# A nanobody against a bacterial PadR family regulator

The surface that the nanobody covered on this bacterial PadR family transcriptional regulator was built from helices and neighbouring loops, with nonpolar patches among charged side chains. All structures and binding outcomes here came from prediction, and none from measurement.

Target sequence: MSLEFILLGLLRRPASGYDLKKFFDEGIGYFWAAELSQIYPTLKRLEKRGWVRSRAAASKRGSGRRVYVTTPAGRRALREWLRGEPQFGDERFAYLAQVYFMDELKDLRQTIRFFGRMRDHFATKLDALRMLDRRWAEADPRYPDDLPTSELHLQLTLRKGLLSLEAHVLWCDEAIRRMGARLPGAKPRRPQPKRAS

Starting nanobody: QVQLQESGGGLVQAGGSLRLSCAASGTIFRFYRMGWYRQAPGKERELVAGIDTGGNTFYADSVKSRFTISRDNAKNTVYLQMNSLKPEDTAVYYCAAAWWAGPWNPYWGQGTQVTVSS

Backbone model:
């Protein structure tokens, strides 16, 4: 699973499981979500393999805070994974399955409302990524074309997220327009100029 | 969690110098990209200076050659040395910290006021 190798990459710098959760939520959550219930079992497996090591950190408030770091063996495993072929997961989108069977309801207005809810979902996520993109551009005069190569690789994943969500919103808008034109009492469709871009 | 506390602000005459400090707590400081930002009344917050985890620095054009950002990883502290201060440098100065492996989504300090009189 890719979570193991993501953790090997993140732990090239020492971090606790809680630190890693925070970095997923605030750093790379736009392409990979992870919960503590996934993170800690994965760290345990990596430690058993000798790919990470851990030590107890000083803590005044409770037990179980451990700091993890990727070992030389773990870094070799990470490099082998990075040299491999691109890994495509099994993509499963329940919302597409719902759209696929929407004719069962025999009510195009329900489908239009469903696309409205999807559009709102995607637009909210797109706004969040646009805020990150804007903040980075404002924070660093090297952004994006003069970033150091380590930050360039991170920015490439953000850029992919932006383009993908823009396409999802456009898809919803197009679908709503096409379905709206088919409703009883809809105005005749006007010729539309071809979109540039 | 990273918590940031700025200090060293105050009133200074034009042409003077001031050194801001930002102490970080709660995590491993050396793995954070650090920055100083400022906000004058009625204006948007703007970059002043940044320093990445490798020690590479960058500056807004308005402060180049006058300001120097540095970091002391042993003390979990980032500094802004401000020389040749101008009334236009009057603002609240904020420390920012973002983890090395993510987009720029920083934690912010509370800010420290710098006032440059003519």
């Amino acid at each position: 699973m890719s979570l193991e190798f993501i953790l090997l990459g993140l732990l090239r710098r020492p971090a606790s499981g809680y630190d890693l959760k925070k970095f997923f939520d605030e750093g790379i959550g736009y392409f990979w979500a992870a919960e503590l219930s996934q993170i800690y079992p994965t760290l345990k497996r990596l430690e058993k393999r000798g790919w990470v090591r851990s030590r107890a950190a000083a803590s005044k408030r409770g037990s179980g805070r451990r700091v993890y770091v990727t070992t030389p063996a773990g870094r070799r495993a990470l490099r082998e994974w990075l040299r491999g072929e691109p890994q495509f997961g099994d993509e499963r989108f329940a919302y597409l399955a719902q759209v696929y069977f929407m004719d069962e309801l025999k009510d195009l207005r329900q489908t239009i409302r469903f696309f409205g809810r999807m559009r709102d979902h995607f637009a909210t996520k797109l706004d969040a990524l646009r805020m990150l993109d804007r903040r980075w551009a404002e924070a660093d005069p090297r952004y994006p074309d003069d970033l150091p190569t380590s930050e360039l690789h991170l920015q490439l994943t953000l850029r992919k997220g932006l383009l993908s969500l823009e396409a999802h919103v456009l898809w919803c808008d197009e679908a709503i327009r096409r379905m709206g034109a088919r409703l009883p009492g809809a105005k005749p469709r006007r010729p539309q100029p071809k979109r540039a871009s | 969690q990273v918590q940031l506390q700025e200090s060293g602000g105050g009133l200074v005459q034009a042409g003077g110098s001031l050194r801001l400090s930002c102490a970080a707590s709660g995590t491993i400081f050396r793995f954070y990209r650090m920055g100083w930002y400022r906000q004058a009344p009625g204006k948007e917050r703007e970059l002043v200076a940044g320093i990445d985890t490798g020690g590479n620095t960058f500056y807004a054009d308005s402060v180049k050659s006058r300001f120097t950002i540095s970091r002391d990883n042993a003390k979990n502290t980032v500094y802004l040395q401000m020389n040749s201060l101008k009334p236009e440098d009057t603002a609240v100065y904020y420390c920012a910290a973002a983890w090395w492996a993510g987009p720029w989504n920083p934690y912010w300090g509370q800010g420290t006021q710098v006032t440059v009189s003519s």

Residues are numbered sequentially along each chain, without an antibody numbering scheme. Initially, the binder's CDR3 lay across target residues including Phe23 and Trp136, its CDR1 reached Arg13, Pro14 and Glu151, and its CDR2 met the loop from Asp140 to Arg142. Every swap was in the binder, and each mutant was built on and compared with the best design so far.

## CDR2 and CDR3 against the loops and helices

The first mutant was F58Y+W100F+G102L. Phe58 in CDR2 had rested on the target's Asp140, Pro141 and Arg142; in CDR3, Trp100 lay against target Arg13, and Gly102 only grazed Gly27, Trp136 and Leu154. The swaps made the binder more potent in the prediction and were carried forward. Tyr58 and Phe100 kept the same partners, Leu102 settled against target Lys22 and Phe23, and binder Arg33 gained a salt bridge to Asp140. The leucine's added nonpolar contact may have helped, though no swap was tested alone.

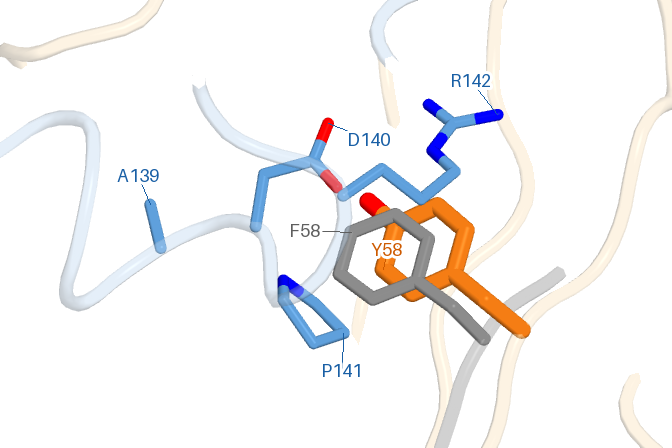
F58Y beside target Ala139, Asp140, Pro141 and Arg142, with the old side chain gray, the new one orange and target residues blue. These views use one predicted model apiece and draw its polar contacts as dashes; the description keeps to bonds found in a majority of the models.

D52G+W104F changed CDR2's Asp52, salt-bridged to target Arg142, and CDR3's Trp104, which hydrogen-bonded to the target's Glu26 backbone and touched Gly27, Leu132, Arg135, Trp136 and Leu154. The pair greatly weakened predicted binding and was dropped. No reliable bound arrangement emerged. Glycine cannot form the salt bridge and phenylalanine lacks the indole NH, so either loss could have mattered.

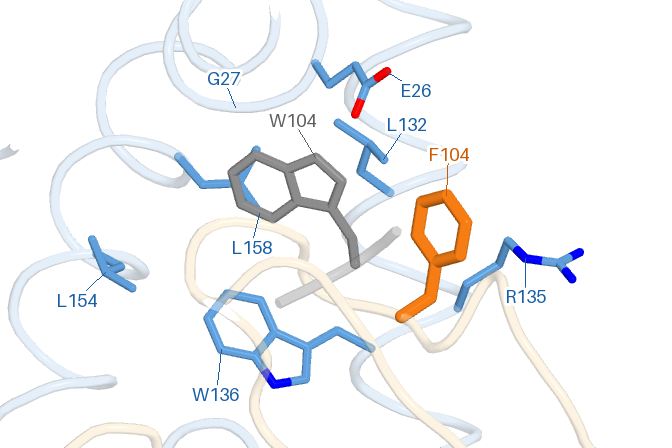
W104F with target Glu26, Gly27, Leu132, Arg135 and Trp136.

A101E+L102A+W104Y altered CDR3, where Ala101 touched target Phe23, Leu102 touched Lys22 and Phe23, and Trp104 filled the site beside Trp136. Per the model, these swaps probably lowered affinity a great deal, and they were discarded. The binder shifted: Glu101 paired with target Arg12, Ala102 met Gly27, and Tyr104 touched only Trp136 and Ala139. Shrinking the side chains at 102 and 104 may have cost more than the salt bridge returned.

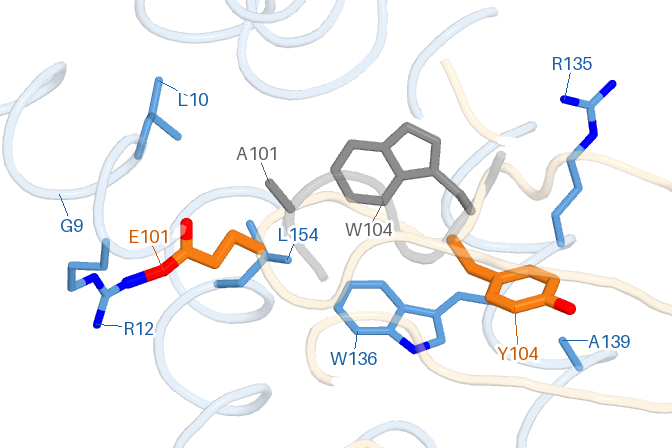
W104Y and A101E with target Leu10, Arg12, Arg135, Trp136 and Ala139.

## Position 101 and the Phe23 patch

A101L enlarged the alanine lying against target Phe23. The mutant's computed affinity roughly matched that of the best design so far, which stayed in place. Leu101 still touched only Phe23, suggesting room for more bulk but little reward for it.

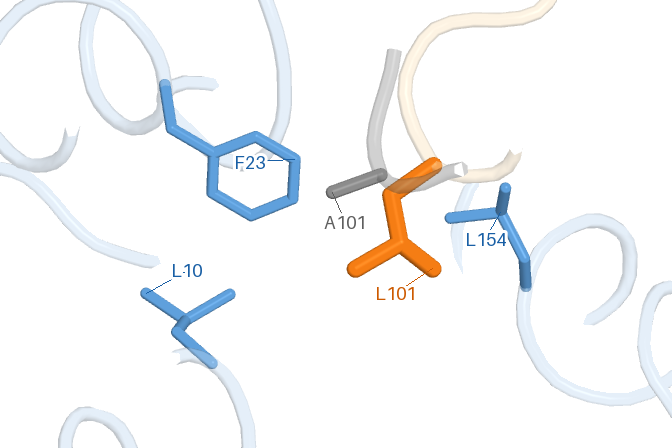
A101L with target Leu10, Phe23 and Leu154.

F29V+A101E changed the same alanine along with Phe29, a CDR1 residue with no consistent target contact. The modelled binder became stickier toward the target, and both swaps were kept. Val29 also stayed off the target, while binder Ile28 lost touch with Pro14. Glu101 lay along target Leu10 and Phe23 and formed a salt bridge with Arg13. Glutamate plausibly suited a nonpolar patch edged with arginines, although an indirect contribution from Val29 could not be excluded.

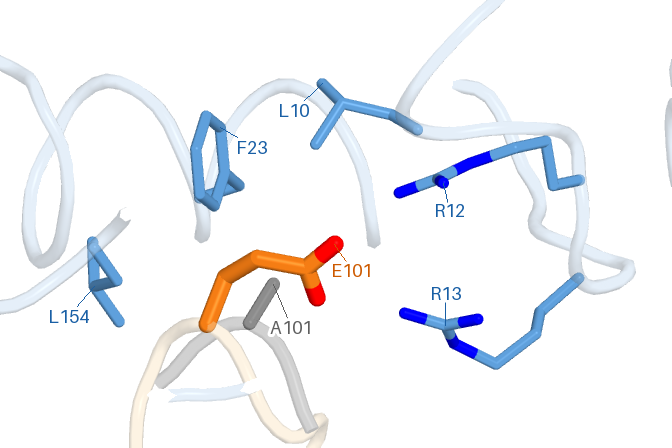
A101E with target Leu10, Arg12, Arg13 and Phe23.

## The charged patch around Glu151 and the middle of CDR3

R33S removed a CDR1 arginine that formed salt bridges with target Asp140 and Glu151, close to the like-charged Arg142. The predicted effect was strongly unfavorable, and Arg33 was retained. Ser33 scarcely reached Glu151, and binder Glu101 and Leu102 lost their respective contacts with Leu10 and Lys22. A long, positive side chain appeared important for reaching these acidic residues.

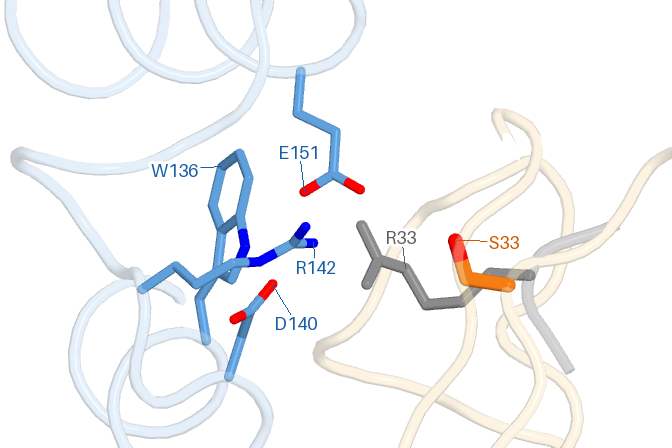
R33S with target Trp136, Asp140, Arg142 and Glu151.

D52Y+L102D replaced the aspartate paired with target Arg142 and the leucine resting on Lys22, Phe23 and Glu26. The mutant was predicted to be far less potent and was set aside. It could not be placed on the target with confidence, so any explanation is tentative: tyrosine removed a charge pair, and aspartate put negative charge where Phe23 and Glu26 had been neighbours.

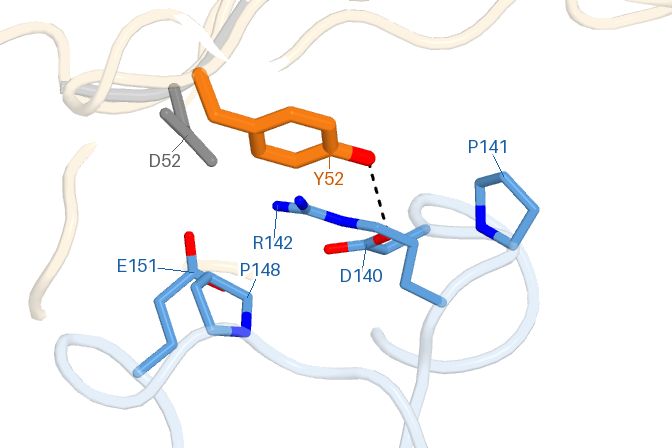
D52Y with target Asp140, Pro141, Arg142 and Glu151.

L102W changed only that leucine against target Lys22, Phe23 and Glu26. It weakened binding in the prediction, so Leu102 stayed. The binder shifted, with Trp102 lying among target Tyr30, Trp136, Leu154 and Leu158, while binder Phe100 left Arg13 for Phe23. The indole was probably too large for the leucine's site, and its new contacts seemed not to repay the rearrangement.

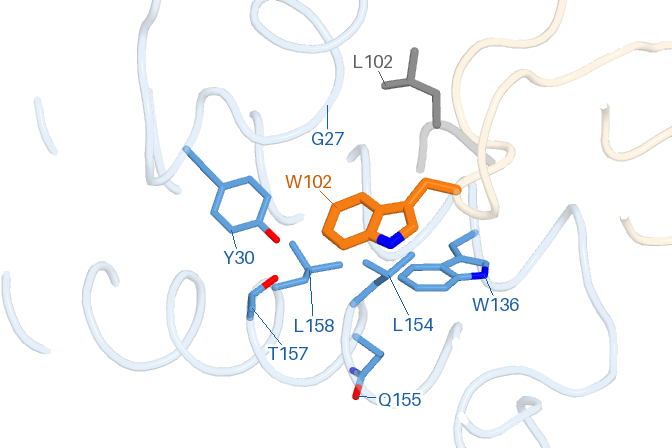
L102W with target Tyr30, Trp136, Leu154 and Leu158.

R33H+W104K exchanged the arginine bridging target Asp140 and Glu151 and the tryptophan bonded to the Glu26 backbone. According to the model, affinity probably fell steeply, and neither swap was kept. There was no trustworthy complex to inspect. Histidine is shorter than arginine and mostly neutral, while lysine would bring positive charge near target Arg135; either could have been responsible.

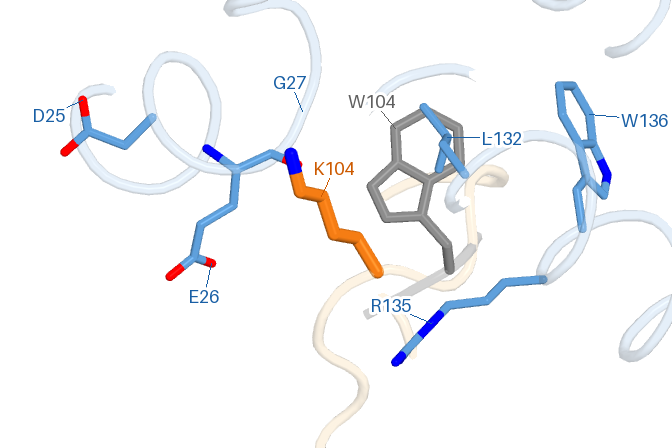
W104K with target Glu26, Gly27, Leu132, Arg135 and Trp136.

## The Pro141 and Arg13 loops

Y58N replaced the ring covering target Asp140, Pro141 and Arg142. Computed affinity dropped far below that of the best design so far, and Tyr58 remained. Asn58 only brushed Pro141 and Arg142, although the binder's framework Tyr37 gained a hydrogen bond to the Ala139 backbone. This loop seemed to need a broad face against it, which a small amide could not supply.

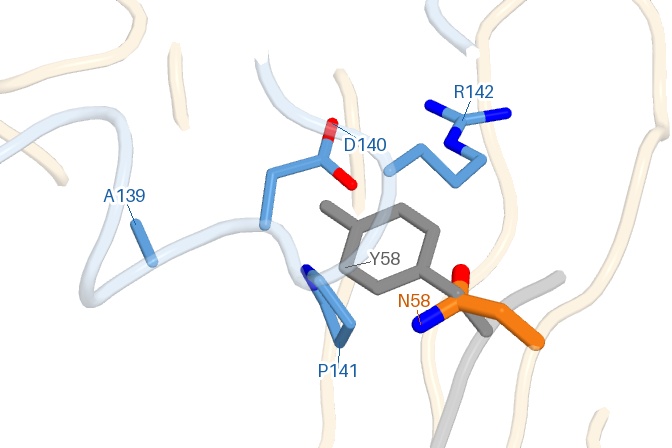
Y58N with target Ala139, Asp140, Pro141 and Arg142.

F31L+L102A+N105F changed CDR1's Phe31, which lay on target Arg13 and Pro14, the leucine beside Phe23, and CDR3's Asn105, hydrogen-bonded to Glu26. The binder was predicted to be much less sticky, and the mutant was dropped. Leu31 touched Arg13 and bonded to it through its own backbone but lost Pro14; Ala102 had no lasting contact, and Phe105 met Ala139. Binder Glu101 left Leu10 and Phe23, and Trp104 lost its Glu26 bond. CDR3 apparently loosened, though no single swap could be blamed.

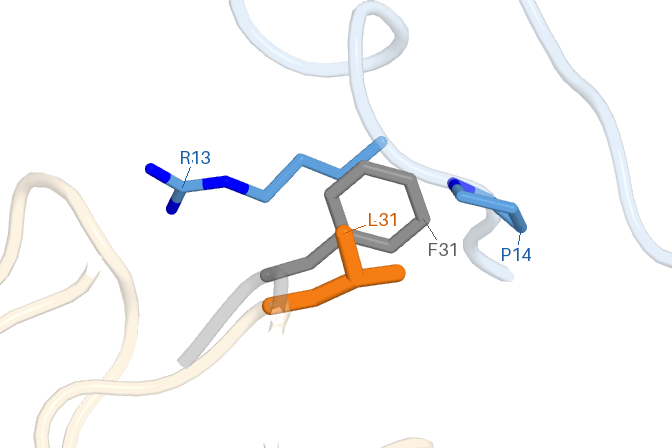
F31L with target Arg13 and Pro14.

F100H swapped the CDR3 ring lying against target Arg13. Its computed effect was favorable, and this mutant became the best design so far. His100 kept Arg13, touched target Ser150 and hydrogen-bonded to that serine's backbone. The imidazole probably helped by preserving a flat contact while adding a polar bond that phenylalanine could not make.

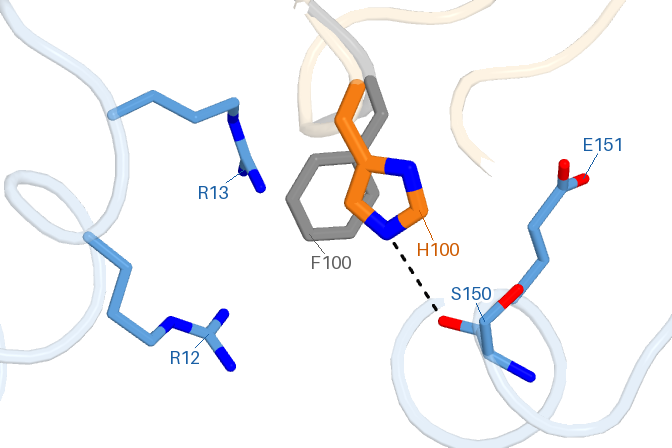
F100H with target Arg12, Arg13, Ser150 and Glu151.

F31K+E101D+Y107R altered Phe31 on target Arg13 and Pro14, Glu101 on Leu10 and Phe23 (now salt-bridged to both Arg12 and Arg13), and CDR3's Tyr107 on Lys22. The swaps left the binder less potent in the model and were not adopted. Lys31 kept only Pro14 and Asp101 only Phe23, while Arg107 paired with target Glu26 but sat near the positive Lys22. Aspartate may have been too short to reach the arginines, though the other swaps could also have contributed.

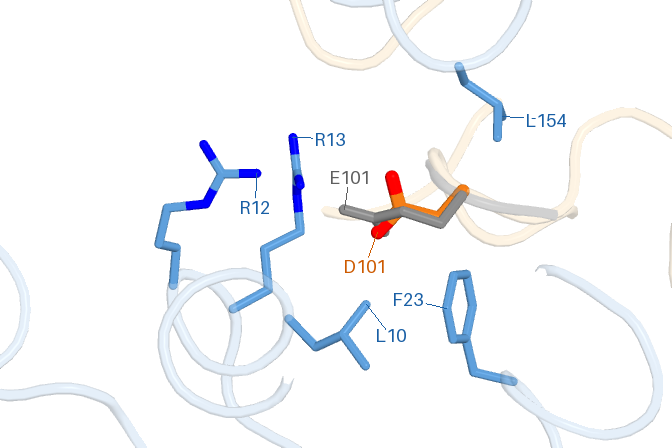
E101D with target Leu10, Arg12, Arg13 and Phe23.

Y58I put a branched aliphatic side chain in place of the ring on target Asp140, Pro141 and Arg142. It sharply weakened predicted binding and was discarded. Ile58 held Pro141 and Arg142 but lost Asp140; elsewhere, binder His100 lost its Ser150 bond and Pro103 left Leu154. Together with Y58N, this suggested that the loop favored an aromatic shape over hydrophobicity alone.

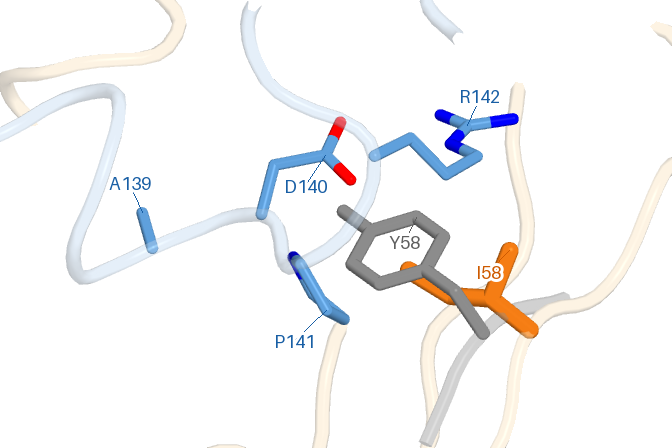
Y58I with target Ala139, Asp140, Pro141 and Arg142.

## Around Ser150, Leu154 and Glu151

G54E added a side chain at a CDR2 position with no regular target contact. By the model's account it probably left affinity about the same, and it was not carried forward. Glu54 hydrogen-bonded to target Ser150, but binder His100 lost its bond to that residue's backbone, so the gain and loss may have cancelled.

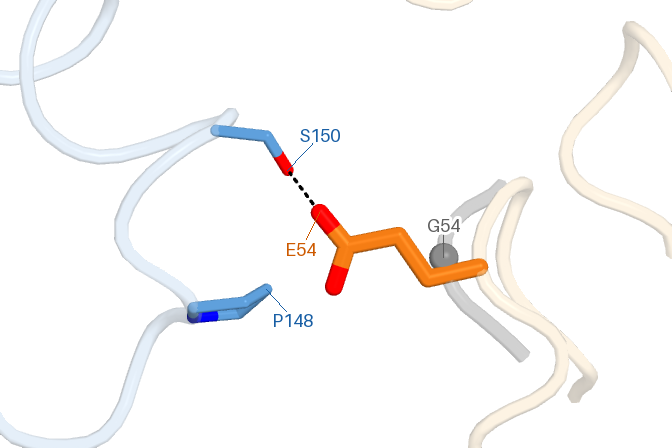
G54E with target Pro148 and Ser150.

W99H+H100F+E101P changed a stretch of CDR3: Trp99 on target Ala15 and Phe23, His100 on Arg13 and Ser150, and Glu101 between the Phe23 patch and the arginines. Predicted affinity decreased relative to the best design so far, which was retained. His99 kept only Phe23, Phe100 touched Arg13 and Leu154, and Pro101 lay on Leu10 and Phe23. Losing the Ser150 bond and the salt bridges probably contributed, in line with the earlier F100H result.

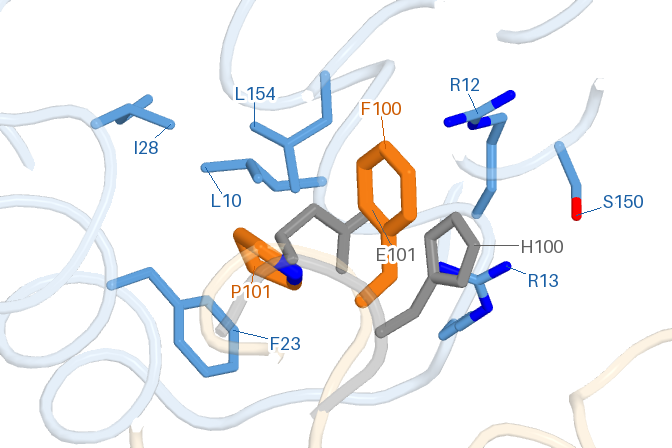
E101P and H100F with target Leu10, Arg12, Arg13, Phe23, Ser150 and Leu154.

F31I+R33K+P103A replaced Phe31 on target Arg13 and Pro14, Arg33 paired with Glu151, and CDR3's Pro103 on Trp136 and Leu154. The modelled binder was far less sticky, and the swaps were dropped. It shifted on the target: Ile31 lost steady contact, Ala103 just grazed Ala139, and His100 lost Arg13 and its Ser150 bond. Lys33 still formed salt bridges with Asp140 and Glu151, so the damage may have come more from lost ring contacts, though the swaps were not separated.

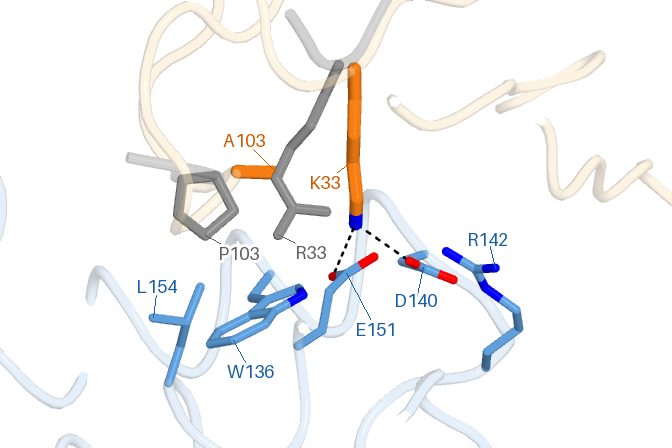
R33K and P103A with target Trp136, Asp140, Arg142, Glu151 and Leu154.

## The final interface

The best design overall carried F29V+F58Y+W100H+A101E+G102L. It was predicted to bind far better than the starting nanobody, and its interface was modelled with confidence.

Final nanobody: QVQLQESGGGLVQAGGSLRLSCAASGTIVRFYRMGWYRQAPGKERELVAGIDTGGNTYYADSVKSRFTISRDNAKNTVYLQMNSLKPEDTAVYYCAAAWHELPWNPYWGQGTQVTVSS

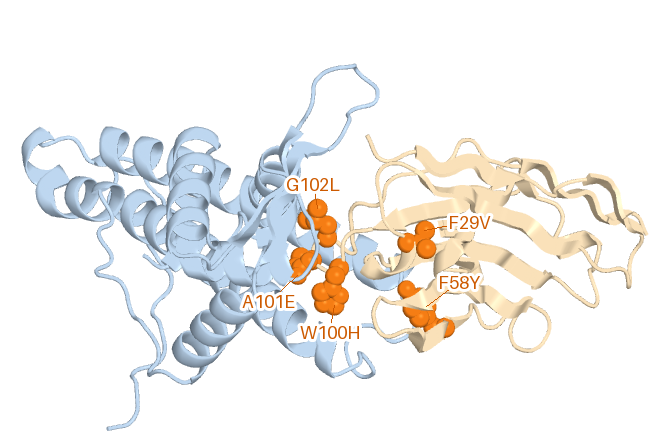
The whole final complex, with the target pale blue, the binder pale orange and side chains that differ from the start as orange spheres.

The predictions favored a binder that gripped the target's charged loop region and its helical face together. Swaps tested alone gave the clearest guidance: a long, positive side chain at binder position 33 for target Glu151, an aromatic ring at 58 over Pro141, histidine at 100 for Arg13 and the Ser150 backbone, and leucine rather than tryptophan at 102 beside Phe23.

Combined swaps gave less certain support for glutamate at binder position 101, reaching target Arg12 and Arg13, aspartate at 52 for Arg142, and tryptophan at 104 between Glu26 and Trp136. They also favored keeping the binder's Phe31, Trp99, Pro103, Asn105 and Tyr107. The changes to avoid were those that shortened charged side chains, took the ring from 58 or 104, or overfilled 102. Extra nonpolar bulk at 101, or a new hydrogen bond that came at the cost of an existing one, brought no predicted gain.